# Editing a nanobody against a helix-turn-helix protein

The target was a helix-turn-helix domain-containing protein from Bacillota, possibly represented here by just one domain.

Target sequence: MINMDIEKEVENVNDVRTCNYNSLAMLSREEVAKLCLCHKDMVSMWIGLGMLQATKTSRGYAISQKELERFQEAYKGQDISNPVHAKEAFINMNKR

Starting nanobody, numbered sequentially rather than by an antibody scheme: QVQLVESGGGLVQAGGSLRLSCAASGSISGAIWLGWYRQAPGKQRELVAAIIGDVATYYADSVKGRFTLSRDNAKNTVYLQMNSLKPEDTAVYYCNVELLGDYWGQGTQVTVSS

All structures and binding effects below were computed, not measured, and experiments might show something different.

## CDR2 and CDR3 on the target's helices

The first variant, Ile52→Val + Tyr58→Arg in CDR2, was predicted to bind far worse than the starting nanobody. Ile52 had rested against target Met45, Gly48 and Leu49, and Tyr58 against target Pro83. The variant could not be placed reliably, so its contacts were unknown. A charged arginine may be a poor substitute for a ring lying against proline, but the edits were not separated. The start remained the working design.

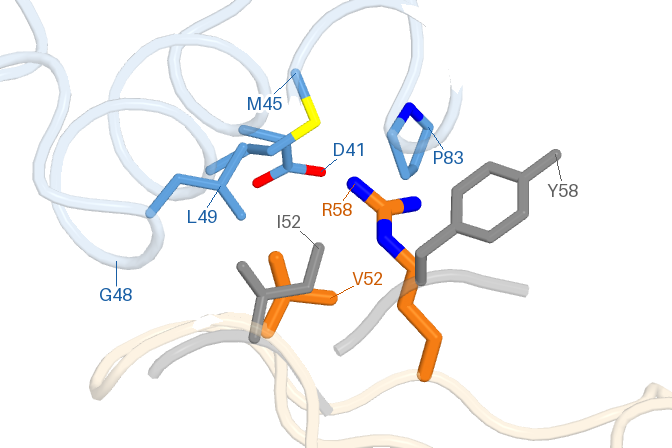
Ile52→Val + Tyr58→Arg near target Asp41, Met45, Gly48, Leu49 and Pro83, with old side chains gray, new ones orange and target residues blue. In every panel, a dashed line is a polar contact in that particular model; the text counts only contacts that most of the models share.

Glu98→Asp, in CDR3, was predicted to be deleterious and was dropped. The glutamate had lain against target Lys87 and Ile91, whereas the variant had no dependable pose. Aspartate keeps the charge but is one methylene shorter, which suggests that reach or nonpolar surface mattered here.

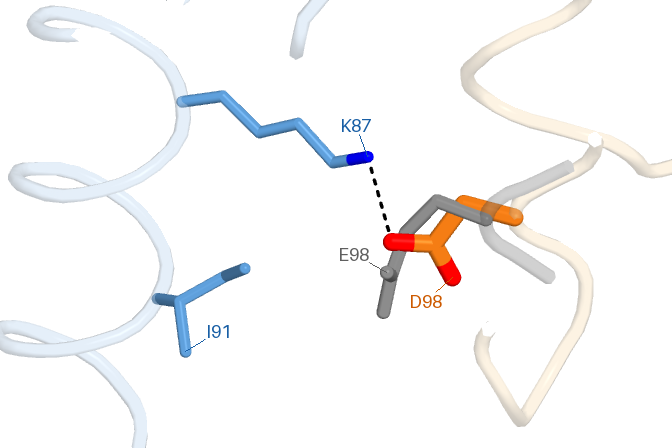
Glu98→Asp beside target Lys87 and Ile91.

Tyr58→Asn + Glu98→Asp was predicted to bind far worse than the working design, and its position on the target was again uncertain. Besides shortening residue 98, it replaced the ring against target Pro83 with a small polar amide. The drop exceeded that for Asp98 alone, suggesting that the tyrosine contributed too. Neither edit was kept.

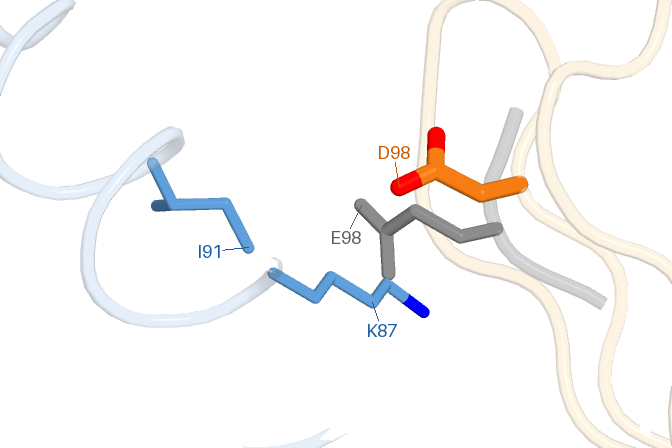
The Glu98→Asp edit of this pair, with target Lys87 and Ile91.

For Val55→Ser, in CDR2, the prediction was strongly deleterious. Valine had nestled among target Ser44, Ile47, Gly48 and Tyr61, while the serine variant yielded no trustworthy complex. A small hydroxyl-bearing side chain probably could not replace the branched hydrocarbon on this largely nonpolar patch. Val55 stayed.

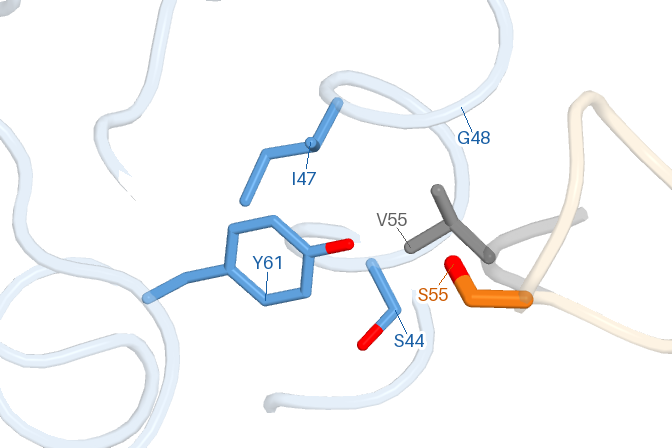
Val55→Ser, with the variant laid onto the earlier design's pose, near target Ser44, Ile47, Gly48 and Tyr61.

Asn96→Trp, in CDR3, was predicted to bind much worse and was discarded. Asparagine had formed a hydrogen bond with target Lys87. Tryptophan has no side-chain oxygen to accept that bond, and its bulk may have crowded the lysine, although no reliable pose was available to show this.

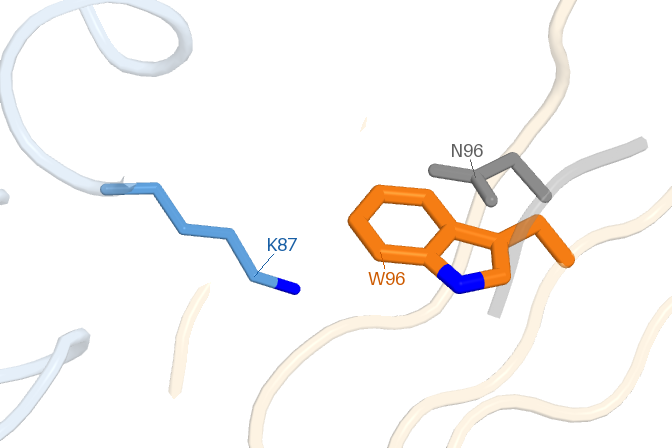
Asn96→Trp beside target Lys87.

## CDR1 and the neighbouring loops

Trp33→Met, in CDR1, was predicted to be neutral. Tryptophan had touched target Pro83 and Lys87, and methionine retained only Pro83. Elsewhere, binder Ile52 gained contact with Pro83, while binder Ile32 left target Phe90 and binder Asn96 lost its hydrogen bond to Lys87. A flexible hydrophobic side chain apparently sufficed, though the contacts did not explain why those losses cost so little. The working design kept Trp33.

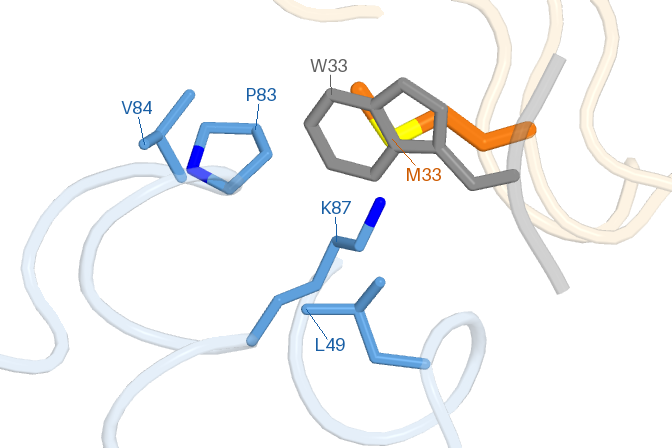
Trp33→Met with target Leu49, Pro83, Val84 and Lys87.

The CDR2 variant Ile52→Val + Gly53→Lys + Tyr58→Ala was predicted to be strongly deleterious and had no well-defined binding position. It trimmed the side chain facing target Met45, Gly48 and Leu49, put a long charged residue where glycine had only grazed target Gly48, and removed the ring from target Pro83. Lost surface or crowding could each have contributed. All three edits were left behind.

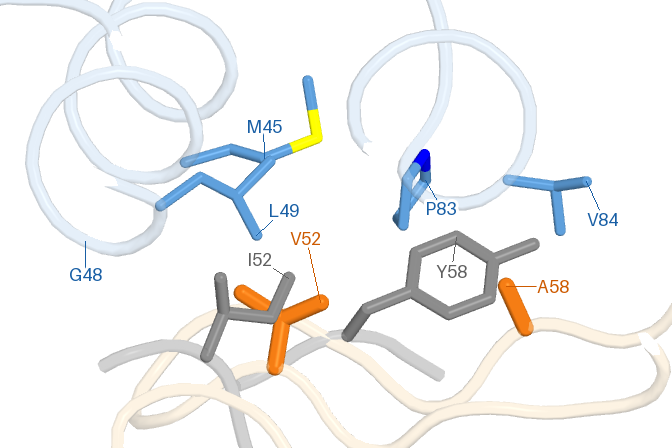
Ile52→Val and Tyr58→Ala near target Met45, Gly48, Leu49, Pro83 and Val84.

Leu100→Arg, in CDR3, was predicted to bind better. Neither side chain made lasting contact with the target, and the only gain was between binder Trp33 and target Leu49. Arginine generally suits a solvent-facing position better than leucine, and it may have shifted the loop, but the contacts gave no direct explanation. Arg100 entered the working design.

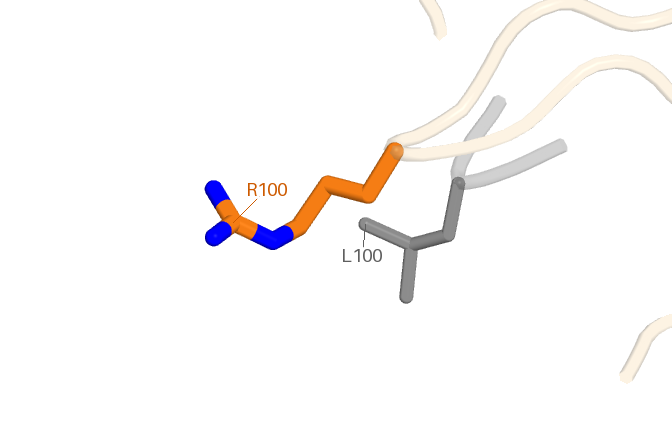
Leu100→Arg, with no target residue close enough to be drawn.

Ala56→Arg + Asn96→Ala + Glu98→Lys was predicted to bind far worse than the new working design and was set aside. No credible pose emerged. In CDR2, a large cation replaced the methyl group against target Ser44 and Met45. In CDR3, target Lys87 lost its hydrogen-bond partner and acquired a positively charged neighbour. Crowding, the missing bond and repulsion were all plausible causes.

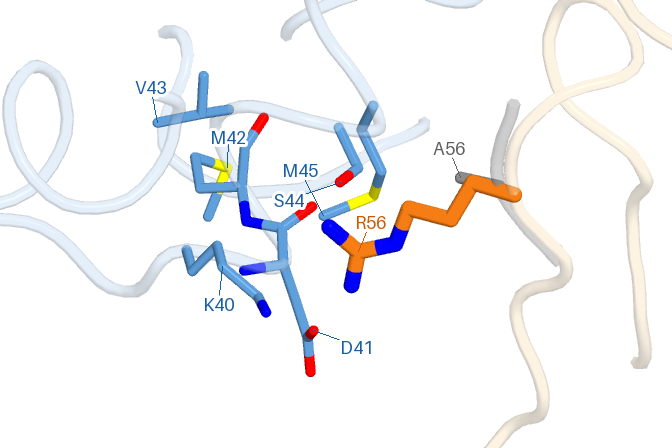
Ala56→Arg, with the variant laid onto the earlier design's pose, near target Lys40, Asp41, Met42, Val43, Ser44 and Met45.

## The patches around target Tyr61 and Ile91

Val55→Ile + Glu98→Leu was predicted to be beneficial. Ile55 kept target Ser44, Ile47 and Tyr61 but no longer touched Gly48. Where glutamate had met target Lys87 and Ile91, leucine met Phe90 and Ile91, a natural setting for a hydrocarbon side chain.

The surroundings changed too. Binder Tyr37 gained a hydrogen bond to target Lys87, and binder Asp102 came against target Ile91, though also near the like-charged Glu88. Binder Trp33 lost target Leu49. Better hydrophobic contact from Leu98 was a plausible source of the gain, but the edits arrived together, and both were carried forward.

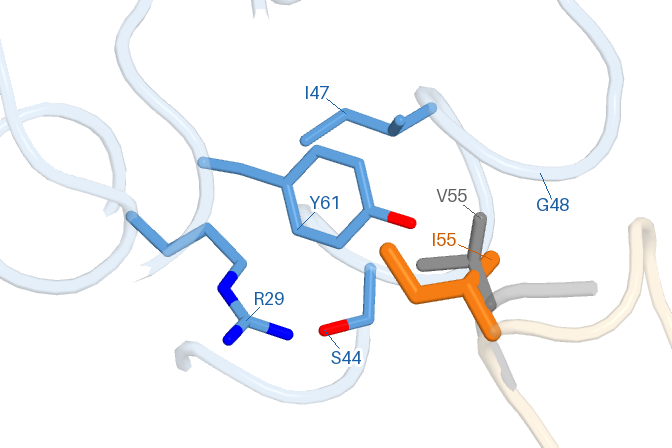
Val55→Ile with target Arg29, Ser44, Ile47, Gly48 and Tyr61.

Ile55→Asp + Ala56→Gly + Tyr58→Trp was predicted to bind worse. Asp55 made no stable contact where isoleucine had met target Ser44, Ile47 and Tyr61, and Gly56 gave up alanine's hold on target Ser44 and Met45. Trp58 still reached target Pro83 but not Met45, which tyrosine touched in the working design. This part of CDR2 seemed to disengage once it gained a charge and lost nonpolar surface. The variant was not kept.

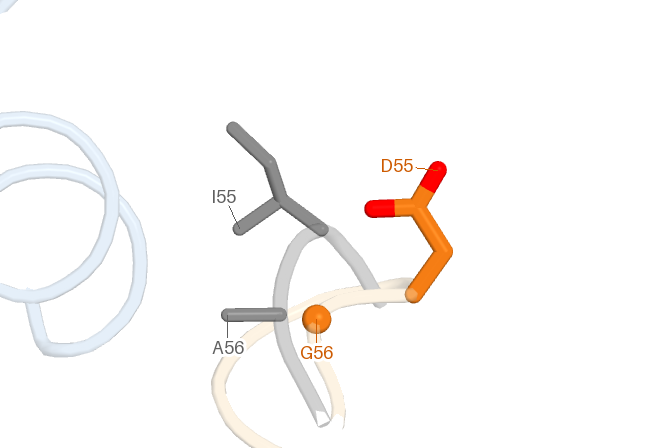
Ile55→Asp and Ala56→Gly, with the old binder laid onto the new pose and no target residue close enough to be drawn.

The prediction for Tyr58→Glu + Leu98→Val was strongly deleterious. Glu58 retained target Pro83 but lost Met45, and the shorter Val98 touched target Lys87 and Ile91 instead of Phe90 and Ile91. Binder Ala56 left target Ser44, and binder Asp102 lost its salt bridge with Lys87. Asp102 also moved away from target Glu88, and binder Ile55 reached target Gly48, but these changes evidently did not compensate. Both edits reduced hydrophobic surface, a likely cost, and neither was retained.

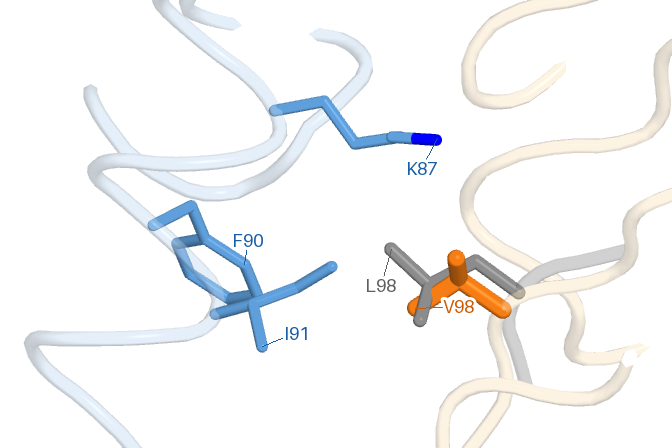
Leu98→Val beside target Lys87, Phe90 and Ile91.

Leu98→Asn alone was predicted to bind worse. Leucine had sat against target Phe90 and Ile91, whereas asparagine only brushed Lys87 and Ile91. Binder Tyr37 lost its hydrogen bond to Lys87, and binder Asp102 withdrew from target Ile91 and Glu88. Because the two side chains have similar branching, this comparison pointed to nonpolar character as the useful feature at position 98. Leu98 stayed.

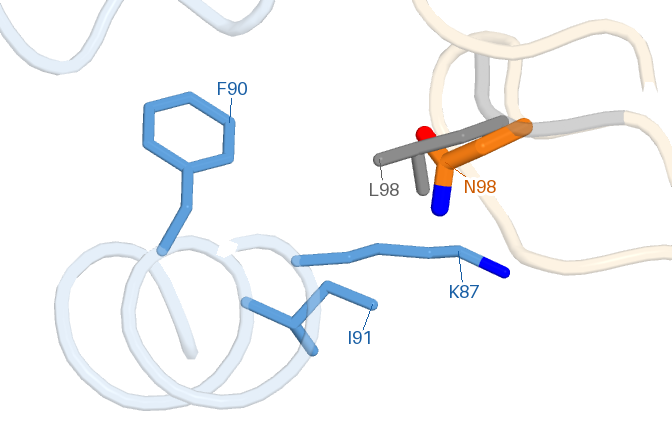
Leu98→Asn beside target Lys87, Phe90 and Ile91.

Trp33→Leu + Ile55→Phe + Asp102→Asn, spanning all three CDRs, was predicted to bind much worse and could not be positioned with confidence. It shrank the side chain against target Pro83 and Lys87 and put a rigid ring into the site at target Ser44, Ile47 and Tyr61. It also removed the charge behind Asp102's salt bridge with Lys87, although that would have eased repulsion from target Glu88. No single edit could be blamed, and none was adopted.

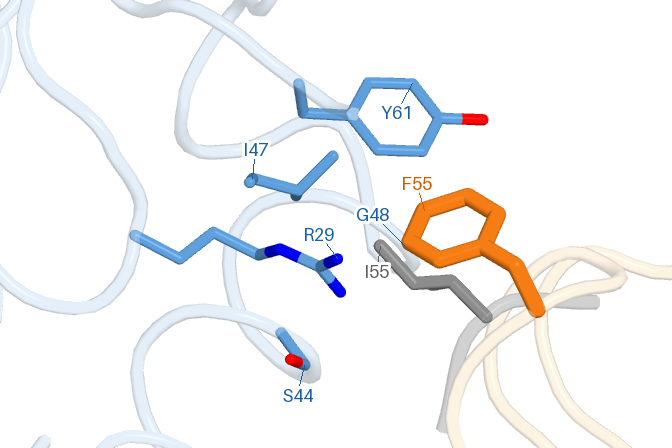
Ile55→Phe near target Arg29, Ser44, Ile47, Gly48 and Tyr61.

Ile32→Met + Ile55→Val + Ala56→Met was predicted to be neutral. Met32, in CDR1, touched target Leu49 and Phe90 just as isoleucine had, and Met56 kept alanine's contacts with target Ser44 and Met45. Val55 held target Ser44, Ile47 and Tyr61 and regained Gly48. These positions appeared to tolerate some exchange among nonpolar side chains, though opposing effects could have cancelled. The working design was unchanged.

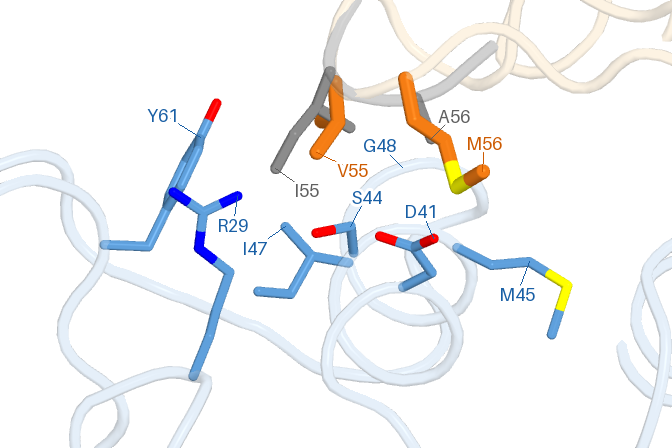
Ile55→Val and Ala56→Met with target Arg29, Asp41, Ser44, Met45, Ile47, Gly48 and Tyr61.

## Around target Lys87 and Gly48

Ile52→Val + Ile55→Val + Asn96→Asp was predicted to bind better. Val52 preserved the contacts with target Met45, Gly48 and Leu49, and Val55 added Gly48 to its target neighbours Ser44, Ile47 and Tyr61. Asp96 turned the hydrogen bond with target Lys87 into a salt bridge. Binder Leu98 also gained contact with that lysine, while binder Tyr37 lost its hydrogen bond to it.

Aspartate offers nearly the shape of asparagine with a complementary charge, making it a plausible but unisolated contributor. Val52's presence here also suggested that its companion edits had caused the earlier losses. All three edits joined the working design.

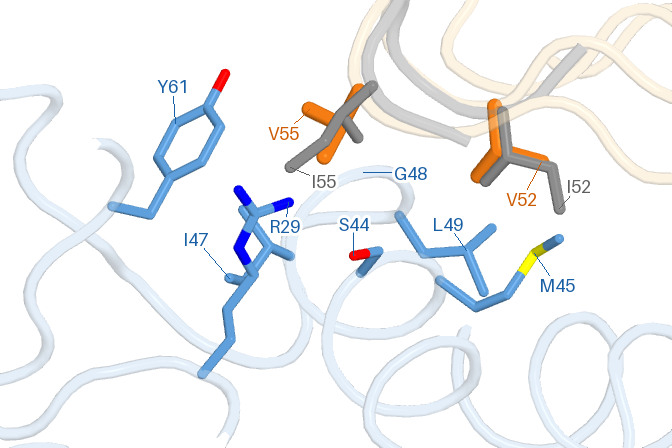
Ile55→Val and Ile52→Val with target Arg29, Ser44, Met45, Ile47, Gly48, Leu49 and Tyr61.

Trp33→Asp + Asp96→Trp was predicted to be strongly deleterious, with no convincing bound arrangement. The edits exchanged an aromatic residue and an acid that both contacted target Lys87, removing the ring against target Pro83 and the salt bridge from position 96. The two roles were apparently not interchangeable, consistent with the earlier result for Trp96 alone. The exchange was dropped.

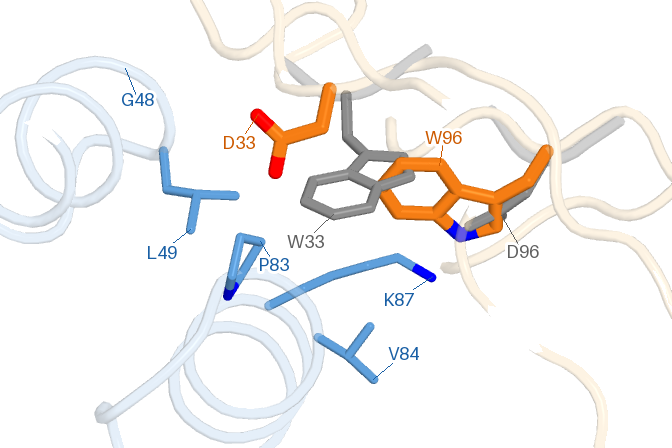
Trp33→Asp + Asp96→Trp, with the variant laid onto the earlier design's pose, near target Gly48, Leu49, Pro83, Val84 and Lys87.

With Leu98→Asp, the nanobody was predicted to bind far worse. Leucine had covered target Lys87, Phe90 and Ile91, while the aspartate variant had no reliable pose. Binder Asp96 and Asp102 already paired with the lysine, so another short acid probably offered little in return for the lost hydrophobic surface. Leu98 was retained.

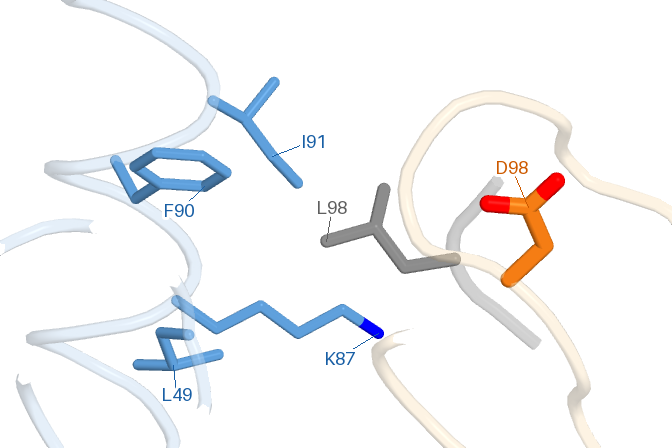
Leu98→Asp near target Leu49, Lys87, Phe90 and Ile91.

Val52→Ile + Ala56→Leu + Asp96→Asn was predicted to be deleterious and was not kept. Ile52 made the same contacts as valine, with target Met45, Gly48 and Leu49, but Leu56 held only Met45 and lost target Ser44. At position 96, the salt bridge to target Lys87 reverted to a hydrogen bond, and binder Tyr37 regained its own bond to the lysine. The loss fitted a preference for Asp96, although the CDR2 edits could have shared responsibility.

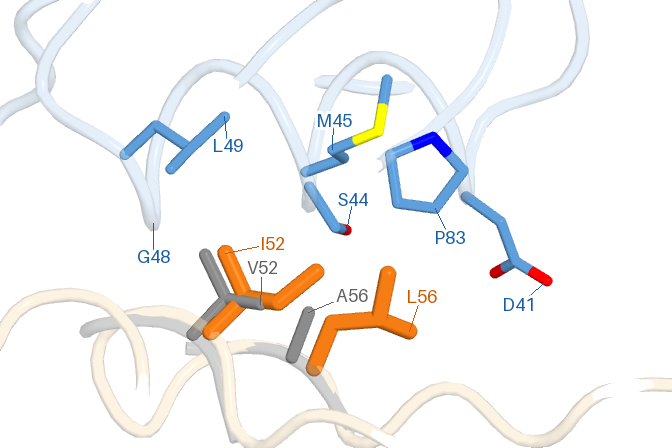
Val52→Ile and Ala56→Leu with target Asp41, Ser44, Met45, Gly48, Leu49 and Pro83.

## The whole interface

The best design overall carried Ile52→Val + Asn96→Asp + Glu98→Leu + Leu100→Arg, with position 55 back at its original valine. It was predicted to bind far better than the start, with a confidently modelled interface.

Final sequence: QVQLVESGGGLVQAGGSLRLSCAASGSISGAIWLGWYRQAPGKQRELVAAIVGDVATYYADSVKGRFTLSRDNAKNTVYLQMNSLKPEDTAVYYCDVLLRGDYWGQGTQVTVSS

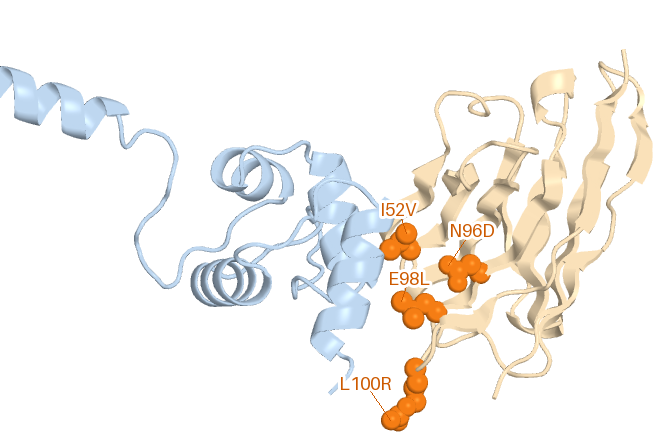
The final complex, with the target pale blue, the binder pale orange and side chains that differ from the start shown as orange spheres.

Against this target, the predictions favored a mostly nonpolar binding surface with acids placed at target Lys87. In CDR2, that meant valine or isoleucine at 52 against target Met45, Gly48 and Leu49, and at 55 against target Ser44, Ile47 and Tyr61. Ala56 covered target Ser44 and Met45, with methionine apparently tolerated, and Tyr58 spanned target Met45 and Pro83. Binder Ile32 on target Leu49 and Phe90, Trp33 on target Pro83 and Lys87, and framework Leu47 on target Val84 completed this surface. Both CDR1 positions seemed to accept methionine.

In CDR3, the predictions favored leucine at 98 against target Phe90 and Ile91, flanked by Asp96 and Asp102 forming salt bridges with Lys87, despite Asp102's closeness to target Glu88. They also favored Arg100, which had no steady contact of its own.

The clearest things to avoid, from single edits, were serine at 55, tryptophan at 96, and aspartate or asparagine at 98. Every variant replacing Tyr58 was also predicted to bind worse, though always in company with other edits, so the predictions favored keeping that ring.